Editing an antibody against a bacterial FeoA-like protein

The target is a bacterial ferrous iron transporter FeoA-like domain-containing protein, or possibly one domain of it: MADAVPGKKYRIIKIDSGCRLNSRLCAMGFIPGEIFYVSGASRGGPLCVFIKGTKFAIGKGMAEKIQIREI

The starting binder is an antibody Fv: VH: QVQLQQSGAEVMKPGASVKISCKGTGYTFTRYSIEWVKQRPGHGLERIGEIIPILDSVNYNEKFRGKATFTADKSSKTAYMQLSSLTSEDSAVYYCARWQGGREPTIYWGQGTSVTVSS VL: DVLMTQTPLSLPVSLGDQASISCRSSQSLLRINGNNDLEWYLQKPGQSPKLLIYKASNRASGVPDRFSGSGSGTDFTLKISRVEAEDLGVYYCFQSSHSPYTFGGGTKLEIK

Folding the sequences together gives this model.
Amino acid sequence: MADAVPGKKYRIIKIDSGCRLNSRLCAMGFIPGEIFYVSGASRGGPLCVFIKGTKFAIGKGMAEKIQIREI
Amino acid sequence: QVQLQQSGAEVMKPGASVKISCKGTGYTFTRYSIEWVKQRPGHGLERIGEIIPILDSVNYNEKFRGKATFTADKSSKTAYMQLSSLTSEDSAVYYCARWQGGREPTIYWGQGTSVTVSS
Amino acid sequence: DVLMTQTPLSLPVSLGDQASISCRSSQSLLRINGNNDLEWYLQKPGQSPKLLIYKASNRASGVPDRFSGSGSGTDFTLKISRVEAEDLGVYYCFQSSHSPYTFGGGTKLEIK
């Protein structure tokens, strides 16, 4: 996810298992099969994404744990 | 084509402030951060930080906190860096840049803005 | 801060020579995703820097295949198989694995 490009849509394939991080991401709507849109990106800061009608800022460290595929 | 056009050279007195502009064209301005880089003659490159227009947020290298201030005007597609309390150590060429990640990453640079602080 | 040490500081060459530039970081640049966020830039006189290599070993678009990057962790190398006149300038390594992101001190590639 960390290399996701603004203006693109992606499907979540896999989220690294077993931690508090997975619980938080799932509560936000980041679950396998879900689609999200990247509205903004930065090299040193978070990705700005849109999922299930809600806007989120996802830190680069969290994003590295999420596998995605461009639709 | 993606282009970053910077403002012209500045000659300033010690203690003054200067504001450098970086206008981004050929892309959706708010979707990408603008990074700022300092190059002193003979001293190589230093990354100052970035502004993230879609989040209205900034990220500074702590060394430059209080020296540099980033702003952006979304309607004019222009990022700004203000340098305060100028000293001779602030004499440099300043670049703006826009990183693009993805499978084939690239970076677009402004042409650079020379700032000279004369005593 | 991650210290990026480049050697040599100056590298005089003849056209057609192979050139090798070293970059060493004070901390590992290997991220949990398996990438080293290490880039190589060339700055020609009077120009903005140009990206050559990203993620330690990948050539950026439009970069000739005589440029190659290698290394992992703390030790990285840029090689130019046959130096051409357009390759002259200052080479910088840059890390974006650890905030604040930092450049190496530069290596000037120049004619003997």
């Amino acid at each position: 996810m960390a290399d996701a490009v603004p203006g693109k849509k992606y499907r979540i394939i896999k989220i690294d298992s077993g931690c508090r991080l997975n619980s938080r991401l799932c509560a936000m709507g980041f679950i396998p099969g879900e689609i999200f849109y990247v509205s903004g990106a930065s090299r040193g800061g978070p990705l700005c994404v849109f999922i299930k009608g809600t806007k989120f800022a996802i830190g680069k460290g969290m994003a590295e744990k999420i596998q995605i595929r461009e639709i | 084509q993606v282009q970053l056009q910077q403002s012209g050279a500045e000659v300033m007195k010690p203690g003054a402030s200067v504001k450098i502009s970086c206008k981004g064209t050929g892309y959706t301005f708010t979707r990408y951060s603008i990074e700022w880089v300092k190059q002193r003659p003979g001293h190589g490159l230093e990354r100052i930080g970035e502004i993230i227009p879609i989040l209205d947020s900034v990220n500074y290298n702590e060394k430059f906190r209080g020296k540099a201030t980033f702003t952006a005007d979304k309607s004019s597609k222009t990022a700004y860096m203000q340098l305060s309390s100028l000293t001779s150590e602030d004499s440099a060429v300043y670049y703006c840049a826009r990183w693009q990640g993805g499978r084939e990453p690239t970076i677009y640079w402004g042409q650079g803005t020379s700032v000279t602080v004369s005593s | 801060d991650v210290l990026m040490t480049q050697t040599p500081l100056s590298l005089p060459v003849s056209l057609g020579d192979q050139a090798s530039i070293s970059c060493r970081s004070s901390q590992s640049l290997l991220r949990i995703n398996g990438n080293n966020d290490l880039e190589w830039y060339l700055q020609k006189p009077g120009q903005s820097p140009k990206l050559l290599i990203y993620k330690a070993s990948n050539r950026a678009s439009g970069v000739p295949d005589r440029f190659s990057g290698s290394g992992s962790g703390t030790d990285f190398t840029l090689k130019i198989s046959r130096v051409e006149a357009e390759d002259l300038g200052v080479y910088y390594c840059f890390q974006s694995s650890h905030s604040p992101y930092t450049f190496g001190g530069g290596t000037k590639l120049e004619i003997k």

Binder residues are labelled heavy or light, and numbering runs sequentially along each chain. Every structure and effect described here is computed by a predictive model rather than measured.

The site centres on target residues Ser39 to Cys48, two strands joined by a loop that carries Arg43. Heavy Glu35 and light Glu39 form salt bridges with this arginine, while heavy Trp99, light Phe94 and light Tyr101 lie against it. Elsewhere, target Asp3 pairs with light Lys55, and target Glu64 with light Arg31. Each mutant is made from the working design, the best so far, and compared with it.

Mutant 1. The variant with arginine in place of heavy Ile52, serine in place of heavy Ile54, tryptophan in place of light Arg31 and serine in place of light Tyr101 is dropped: it is predicted to bind far worse. The isoleucines cover target Ser39, Gly40, Ser42 and Cys48, and the two light residues hold target Glu64 and Arg43. The mutant cannot be placed reliably on the target, plausibly because so many supports change together.

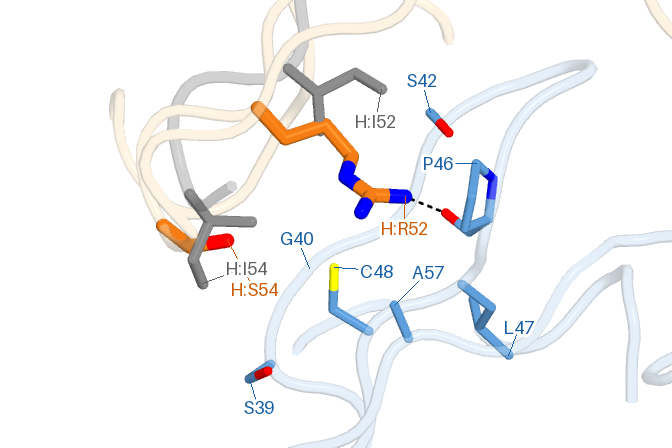
Arginine in place of heavy Ile52 and serine in place of heavy Ile54 are shown near target Ser42 and Cys48, with old side chains gray, new ones orange and target residues blue. The close-ups each come from a single predicted structure, whose polar contacts are dashed; the description keeps to bonds found in a majority of the models.

Mutant 2. What tyrosine in place of heavy Trp99 and threonine in place of light Ser96 produce is essentially unaltered predicted binding. Tyrosine rests against target Arg43 as tryptophan does, suggesting that either ring can serve. Threonine adds a backbone hydrogen bond to target Lys60, while light Phe94 loses its contact with Arg43. Neither edit is kept.

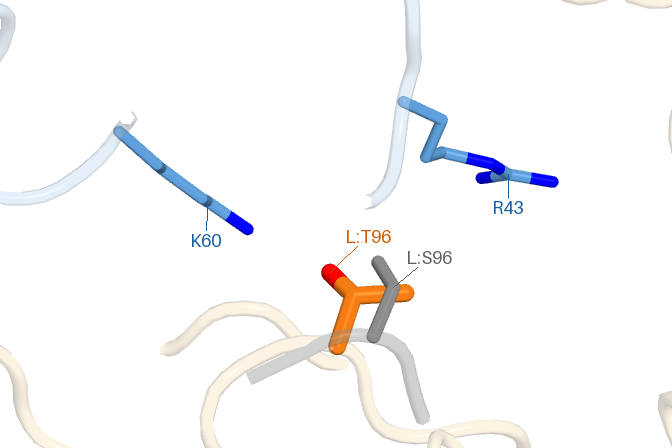
Threonine in place of light Ser96 is shown with target Arg43 and Lys60.

Mutant 3. Threonine in place of heavy Glu50, with asparagine in place of heavy Ile52, probably impairs binding, according to the model. The glutamate hydrogen-bonds to the backbone of target Arg43, Gly44 and Gly45, whereas the shorter threonine makes no lasting contact. Asparagine only grazes target Ser42. Although heavy Ser33 gains a hydrogen bond to that serine, the loop appears less firmly held, and the working design stands.

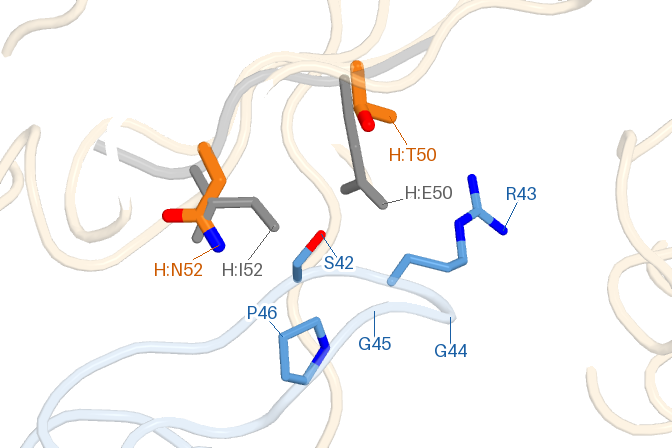
Threonine in place of heavy Glu50 and asparagine in place of heavy Ile52 are shown with target Ser42 to Pro46.

Mutant 4. Given threonine in place of both heavy Gly102 and light Tyr101, the model expects diminished binding. The glycine forms a backbone-to-backbone hydrogen bond with target Asp3, and the tyrosine lies against target Arg43 and Gly44. Threonine has neither glycine's flexibility nor tyrosine's broad ring, so either edit could be responsible. The mutant's position is too uncertain to show new contacts, and it is set aside.

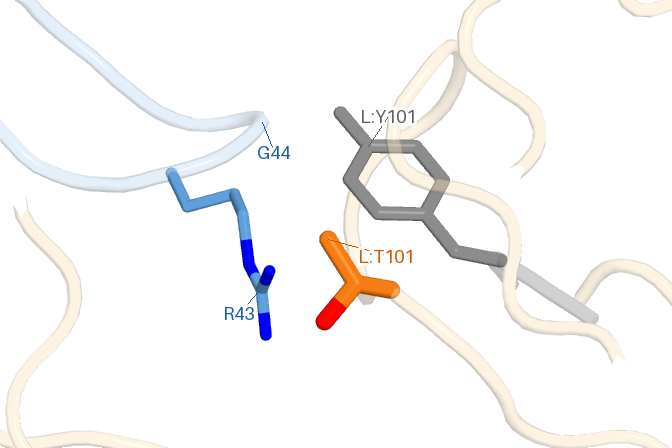
Threonine in place of light Tyr101 is shown with target Arg43 and Gly44.

Mutant 5. The model suggests that leucine in place of heavy Gly102 and glutamine in place of light Arg31 leave affinity far lower than before. Neutral glutamine cannot reproduce the salt bridge to target Glu64, and leucine may crowd the close backbone approach to target Asp3. No dependable structure emerges to confirm either explanation, and both edits are discarded.

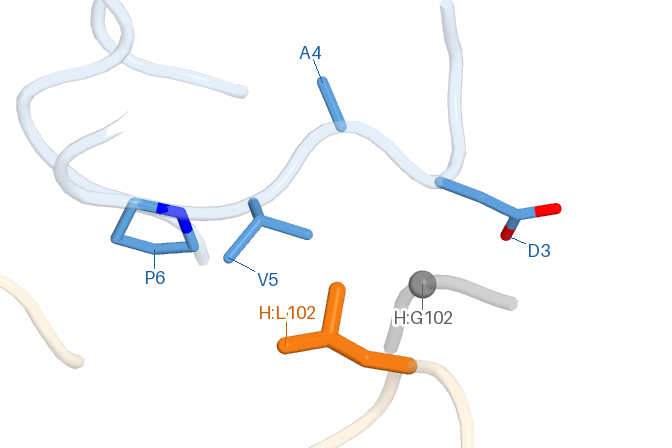
Leucine in place of heavy Gly102 is shown with target Asp3 to Pro6.

Mutant 6. The variant with leucine in place of both heavy Ile107 and light Ile32, alanine in place of light Phe94 and tryptophan in place of light Tyr101 is dropped: its predicted binding is far worse. Light Ile32 contacts target Glu64, and the other three border target Arg43. Removing one ring and enlarging another may misshape the arginine's pocket, though the modelled complex is too uncertain to tell.

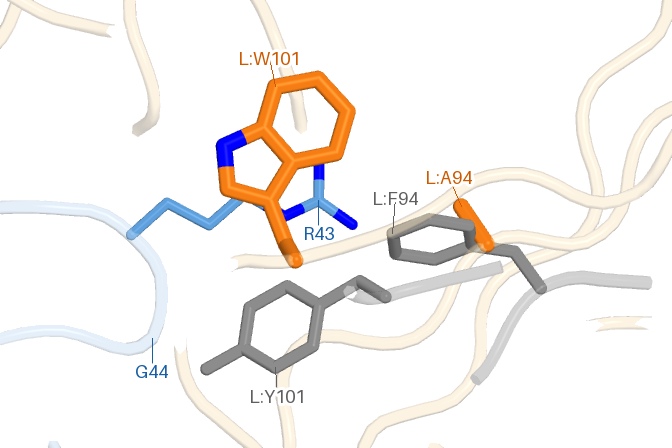
Tryptophan in place of light Tyr101 and alanine in place of light Phe94 are shown with target Arg43 and Gly44.

Mutant 7. What tyrosine in place of light Asp37 and threonine in place of light Ser96 produce is tighter predicted binding. Threonine sits against target Arg43, which serine only brushes, and makes a backbone hydrogen bond to target Lys60; light Phe94 again loses its Arg43 contact. The aspartate has no steady partner, while tyrosine lightly touches target Asp3 and Glu64. Since the same threonine brings no net gain in mutant 2, removing a negative charge near two target acids may matter, though neither edit is tested alone. Both enter the working design.

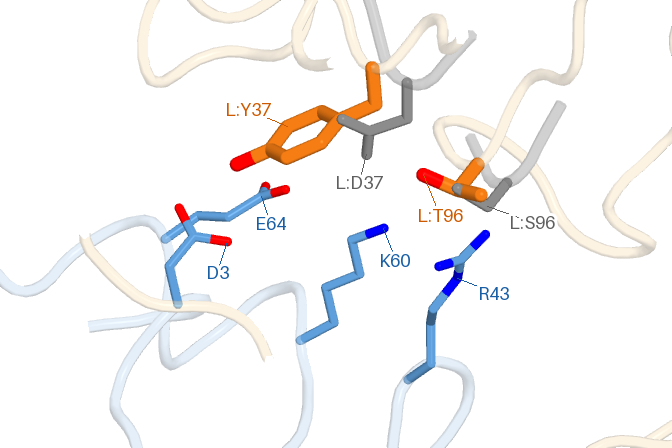
Threonine in place of light Ser96 and tyrosine in place of light Asp37 are shown with target Asp3, Arg43, Lys60 and Glu64.

Mutant 8. Lysine in place of heavy Arg31, leucine in place of both heavy Ile52 and heavy Ile54, and asparagine in place of light Tyr37 probably improve binding, as modelled. Lysine preserves the contacts with target Pro6, Tyr37 and Ala41. Heavy residue 52 shifts from target Ser42 to Ala41, and heavy residue 54 keeps Ser39 and Cys48 but leaves Gly40. Asparagine, also uncharged, just reaches target Glu64. Heavy Glu50 gains packing against target Arg43, while heavy Leu55 loses target Pro46. These small shifts do not clearly explain the gain. All four edits are carried forward.

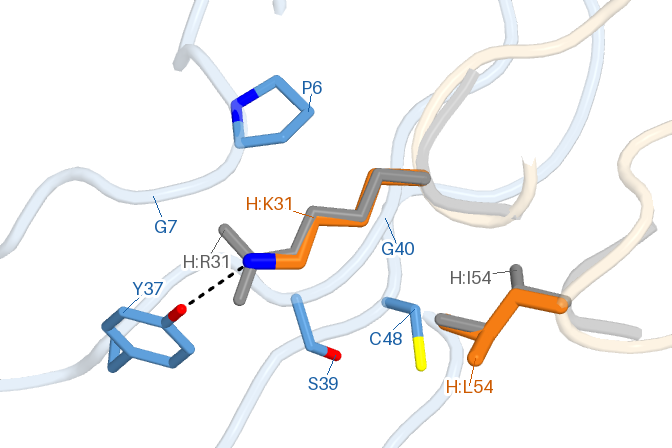
Lysine in place of heavy Arg31 and leucine in place of heavy Ile54 are shown with target Pro6, Tyr37, Ser39 and Cys48.

Mutant 9. Given arginine in place of heavy Ser33, tyrosine in place of heavy Leu54, aspartate in place of heavy Gly102 and leucine in place of light Arg31, the model expects greatly diminished binding. It finds no convincing arrangement, so only the old contacts offer clues. Arginine may be too large where serine meets the backbone of target Ala41, aspartate may repel target Asp3, and leucine cannot form a salt bridge with target Glu64. The working design stands.

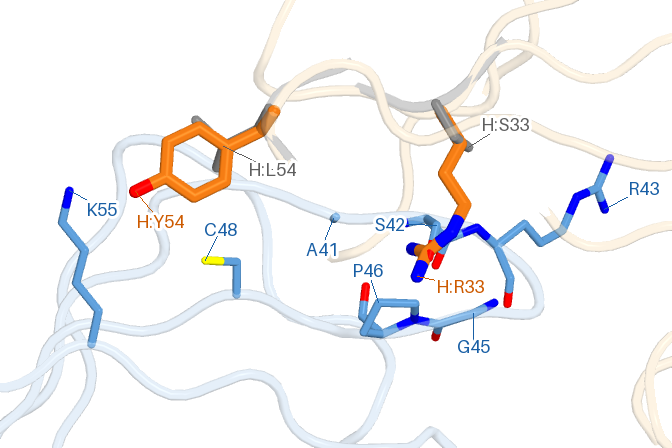
Arginine in place of heavy Ser33 and tyrosine in place of heavy Leu54 are laid onto the earlier design's pose, near target Ala41, Ser42 and Cys48.

Mutant 10. The model suggests that threonine in place of heavy Glu50, phenylalanine in place of heavy Leu52, asparagine in place of heavy Gly102 and aspartate in place of light Lys55 leave affinity far lower. New contacts cannot be read with confidence. Likely costs include losing the glutamate that grips the target loop and reversing the charge that faces target Asp3. None of the edits is kept.

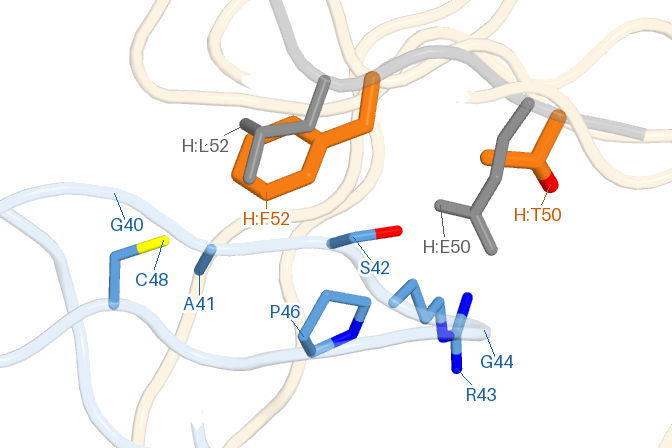
Phenylalanine in place of heavy Leu52 and threonine in place of heavy Glu50 are shown with target Gly40 to Gly44.

Mutant 11. The variant with phenylalanine in place of heavy Lys31, glutamate in place of heavy Trp99, tryptophan in place of heavy Gly101 and asparagine in place of light Lys55 is dropped: it is expected to bind far worse. The edits remove a hydrogen-bond partner of target Tyr37, a ring beside Arg43 and the charge paired with Asp3, while adding bulk near target Val5. Without a trustworthy structure, their contributions remain unclear.

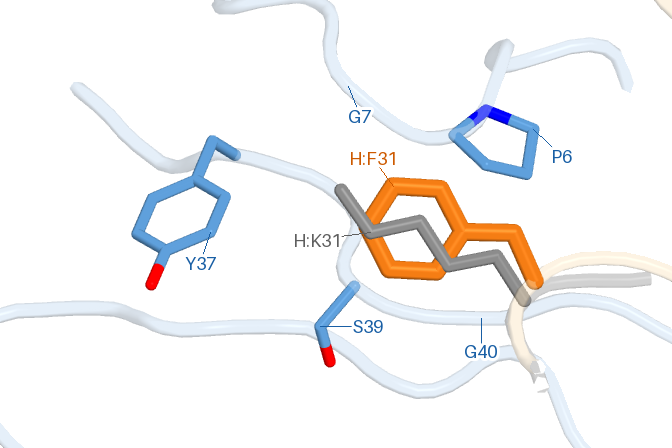
Phenylalanine in place of heavy Lys31 is shown with target Pro6 and Tyr37.

Mutant 12. What tyrosine in place of heavy Glu35 and valine in place of heavy Leu55 produce is weaker predicted binding. Valine keeps the contact with target Cys48, but tyrosine replaces a salt bridge to target Arg43 with a glancing touch, which seems the likelier cause. Heavy Lys31 also loses its hydrogen bond to target Tyr37. The mutant is set aside.

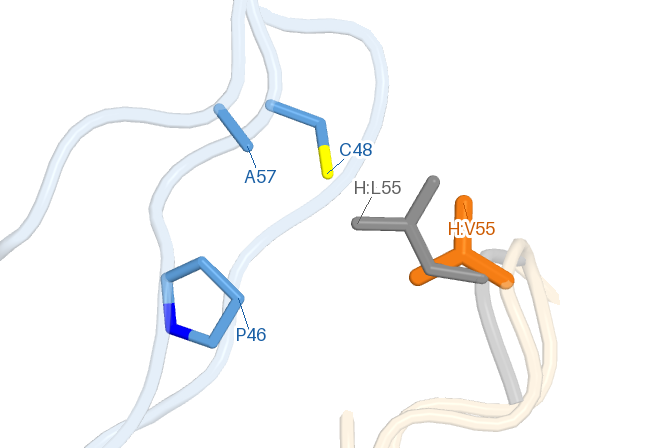
Valine in place of heavy Leu55 is shown with target Pro46, Cys48 and Ala57.

Mutant 13. Phenylalanine in place of heavy Leu55, with methionine in place of light Asn37, probably impairs binding, by the model's estimate. Phenylalanine still meets target Cys48, but heavy Leu54 loses that contact and heavy Glu50 loses its hydrogen bond to target Gly45, as though the ring displaces its neighbours. Methionine gives up asparagine's faint contact with target Glu64. Neither edit is kept.

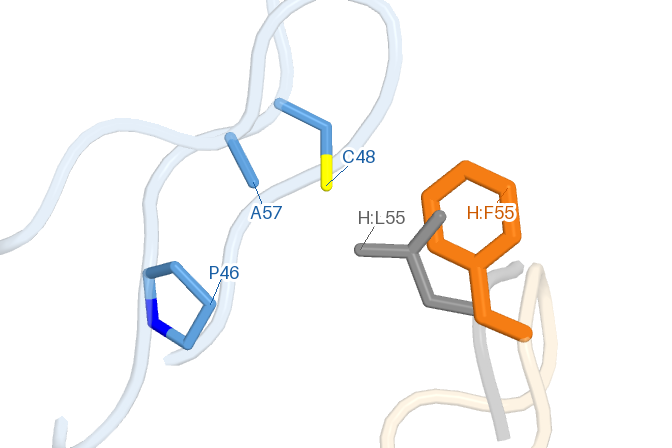
Phenylalanine in place of heavy Leu55 is shown with target Pro46, Cys48 and Ala57.

Mutant 14. Given methionine in place of light Arg31 and tyrosine in place of light Asn37, the model expects diminished binding. Methionine merely skims target Glu64, where arginine forms a salt bridge, and tyrosine trades a slight touch on Glu64 for one on target Asp3. The lost charge pair is a plausible cause, though the tyrosine also undoes part of mutant 8. The working design stands.

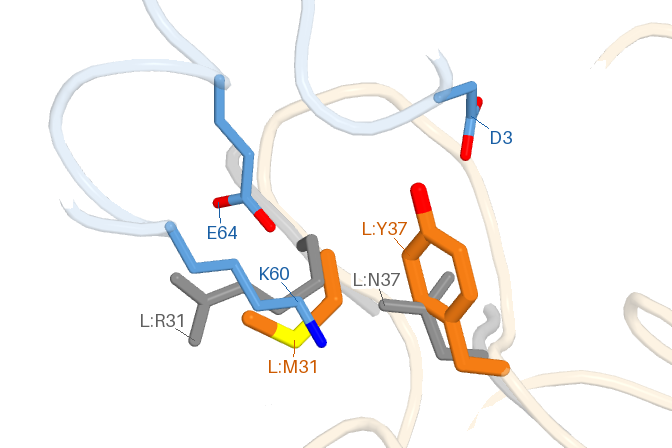
Methionine in place of light Arg31 and tyrosine in place of light Asn37 are shown with target Asp3, Lys60 and Glu64.

Mutant 15. The model suggests that proline in place of heavy Glu35, isoleucine in place of heavy Leu54, serine in place of heavy Gly101 and glutamine in place of light Asn33 leave affinity far lower. Proline loses the salt bridge to target Arg43, and isoleucine no longer reaches target Cys48. Serine gains a hydrogen bond to the backbone of target Ala4 and glutamine settles against target Glu64, but these additions apparently cannot compensate. The mutant is discarded.

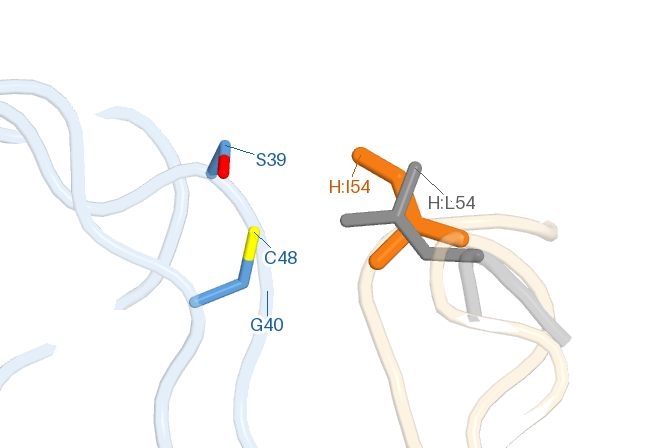
Isoleucine in place of heavy Leu54 is shown with target Ser39, Gly40 and Cys48.

The best design overall is mutant 8: VH: QVQLQQSGAEVMKPGASVKISCKGTGYTFTKYSIEWVKQRPGHGLERIGEILPLLDSVNYNEKFRGKATFTADKSSKTAYMQLSSLTSEDSAVYYCARWQGGREPTIYWGQGTSVTVSS VL: DVLMTQTPLSLPVSLGDQASISCRSSQSLLRINGNNNLEWYLQKPGQSPKLLIYKASNRASGVPDRFSGSGSGTDFTLKISRVEAEDLGVYYCFQTSHSPYTFGGGTKLEIK

It differs from the start by heavy Lys31, Leu52 and Leu54 and light Asn37 and Thr96. It is predicted to bind far better than the starting antibody, with moderate confidence in the modelled interface.

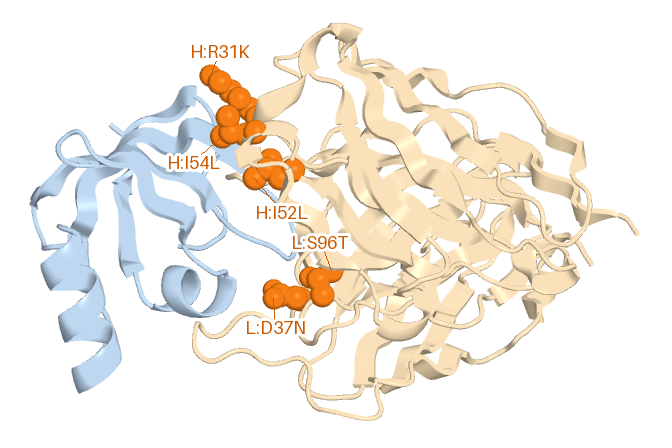
The final complex shows the target in pale blue and the binder in pale orange, with side chains that differ from the start as orange spheres.

Because every mutant combines edits, the preferences at single positions are inferences. The predictions favor an acidic, aromatic pocket for target Arg43: glutamates at heavy 35 and light 39 (the latter never varied), tyrosine at light 101, and tryptophan or perhaps tyrosine at heavy 99. Heavy Glu50 holds the backbone of the same loop. Beside it, they favor medium-sized aliphatic side chains at heavy 52, 54 and 55, lysine or arginine at heavy 31, and small residues where the backbones meet, at heavy Ser33 and Gly102.

Facing target Glu64 and Asp3, the predictions favor positive charges at light 31 and 55, with an uncharged residue such as asparagine at light 37. They weigh against giving up a salt bridge, shortening heavy Glu50, replacing light Tyr101, or adding bulk at heavy 33, 55 or 102.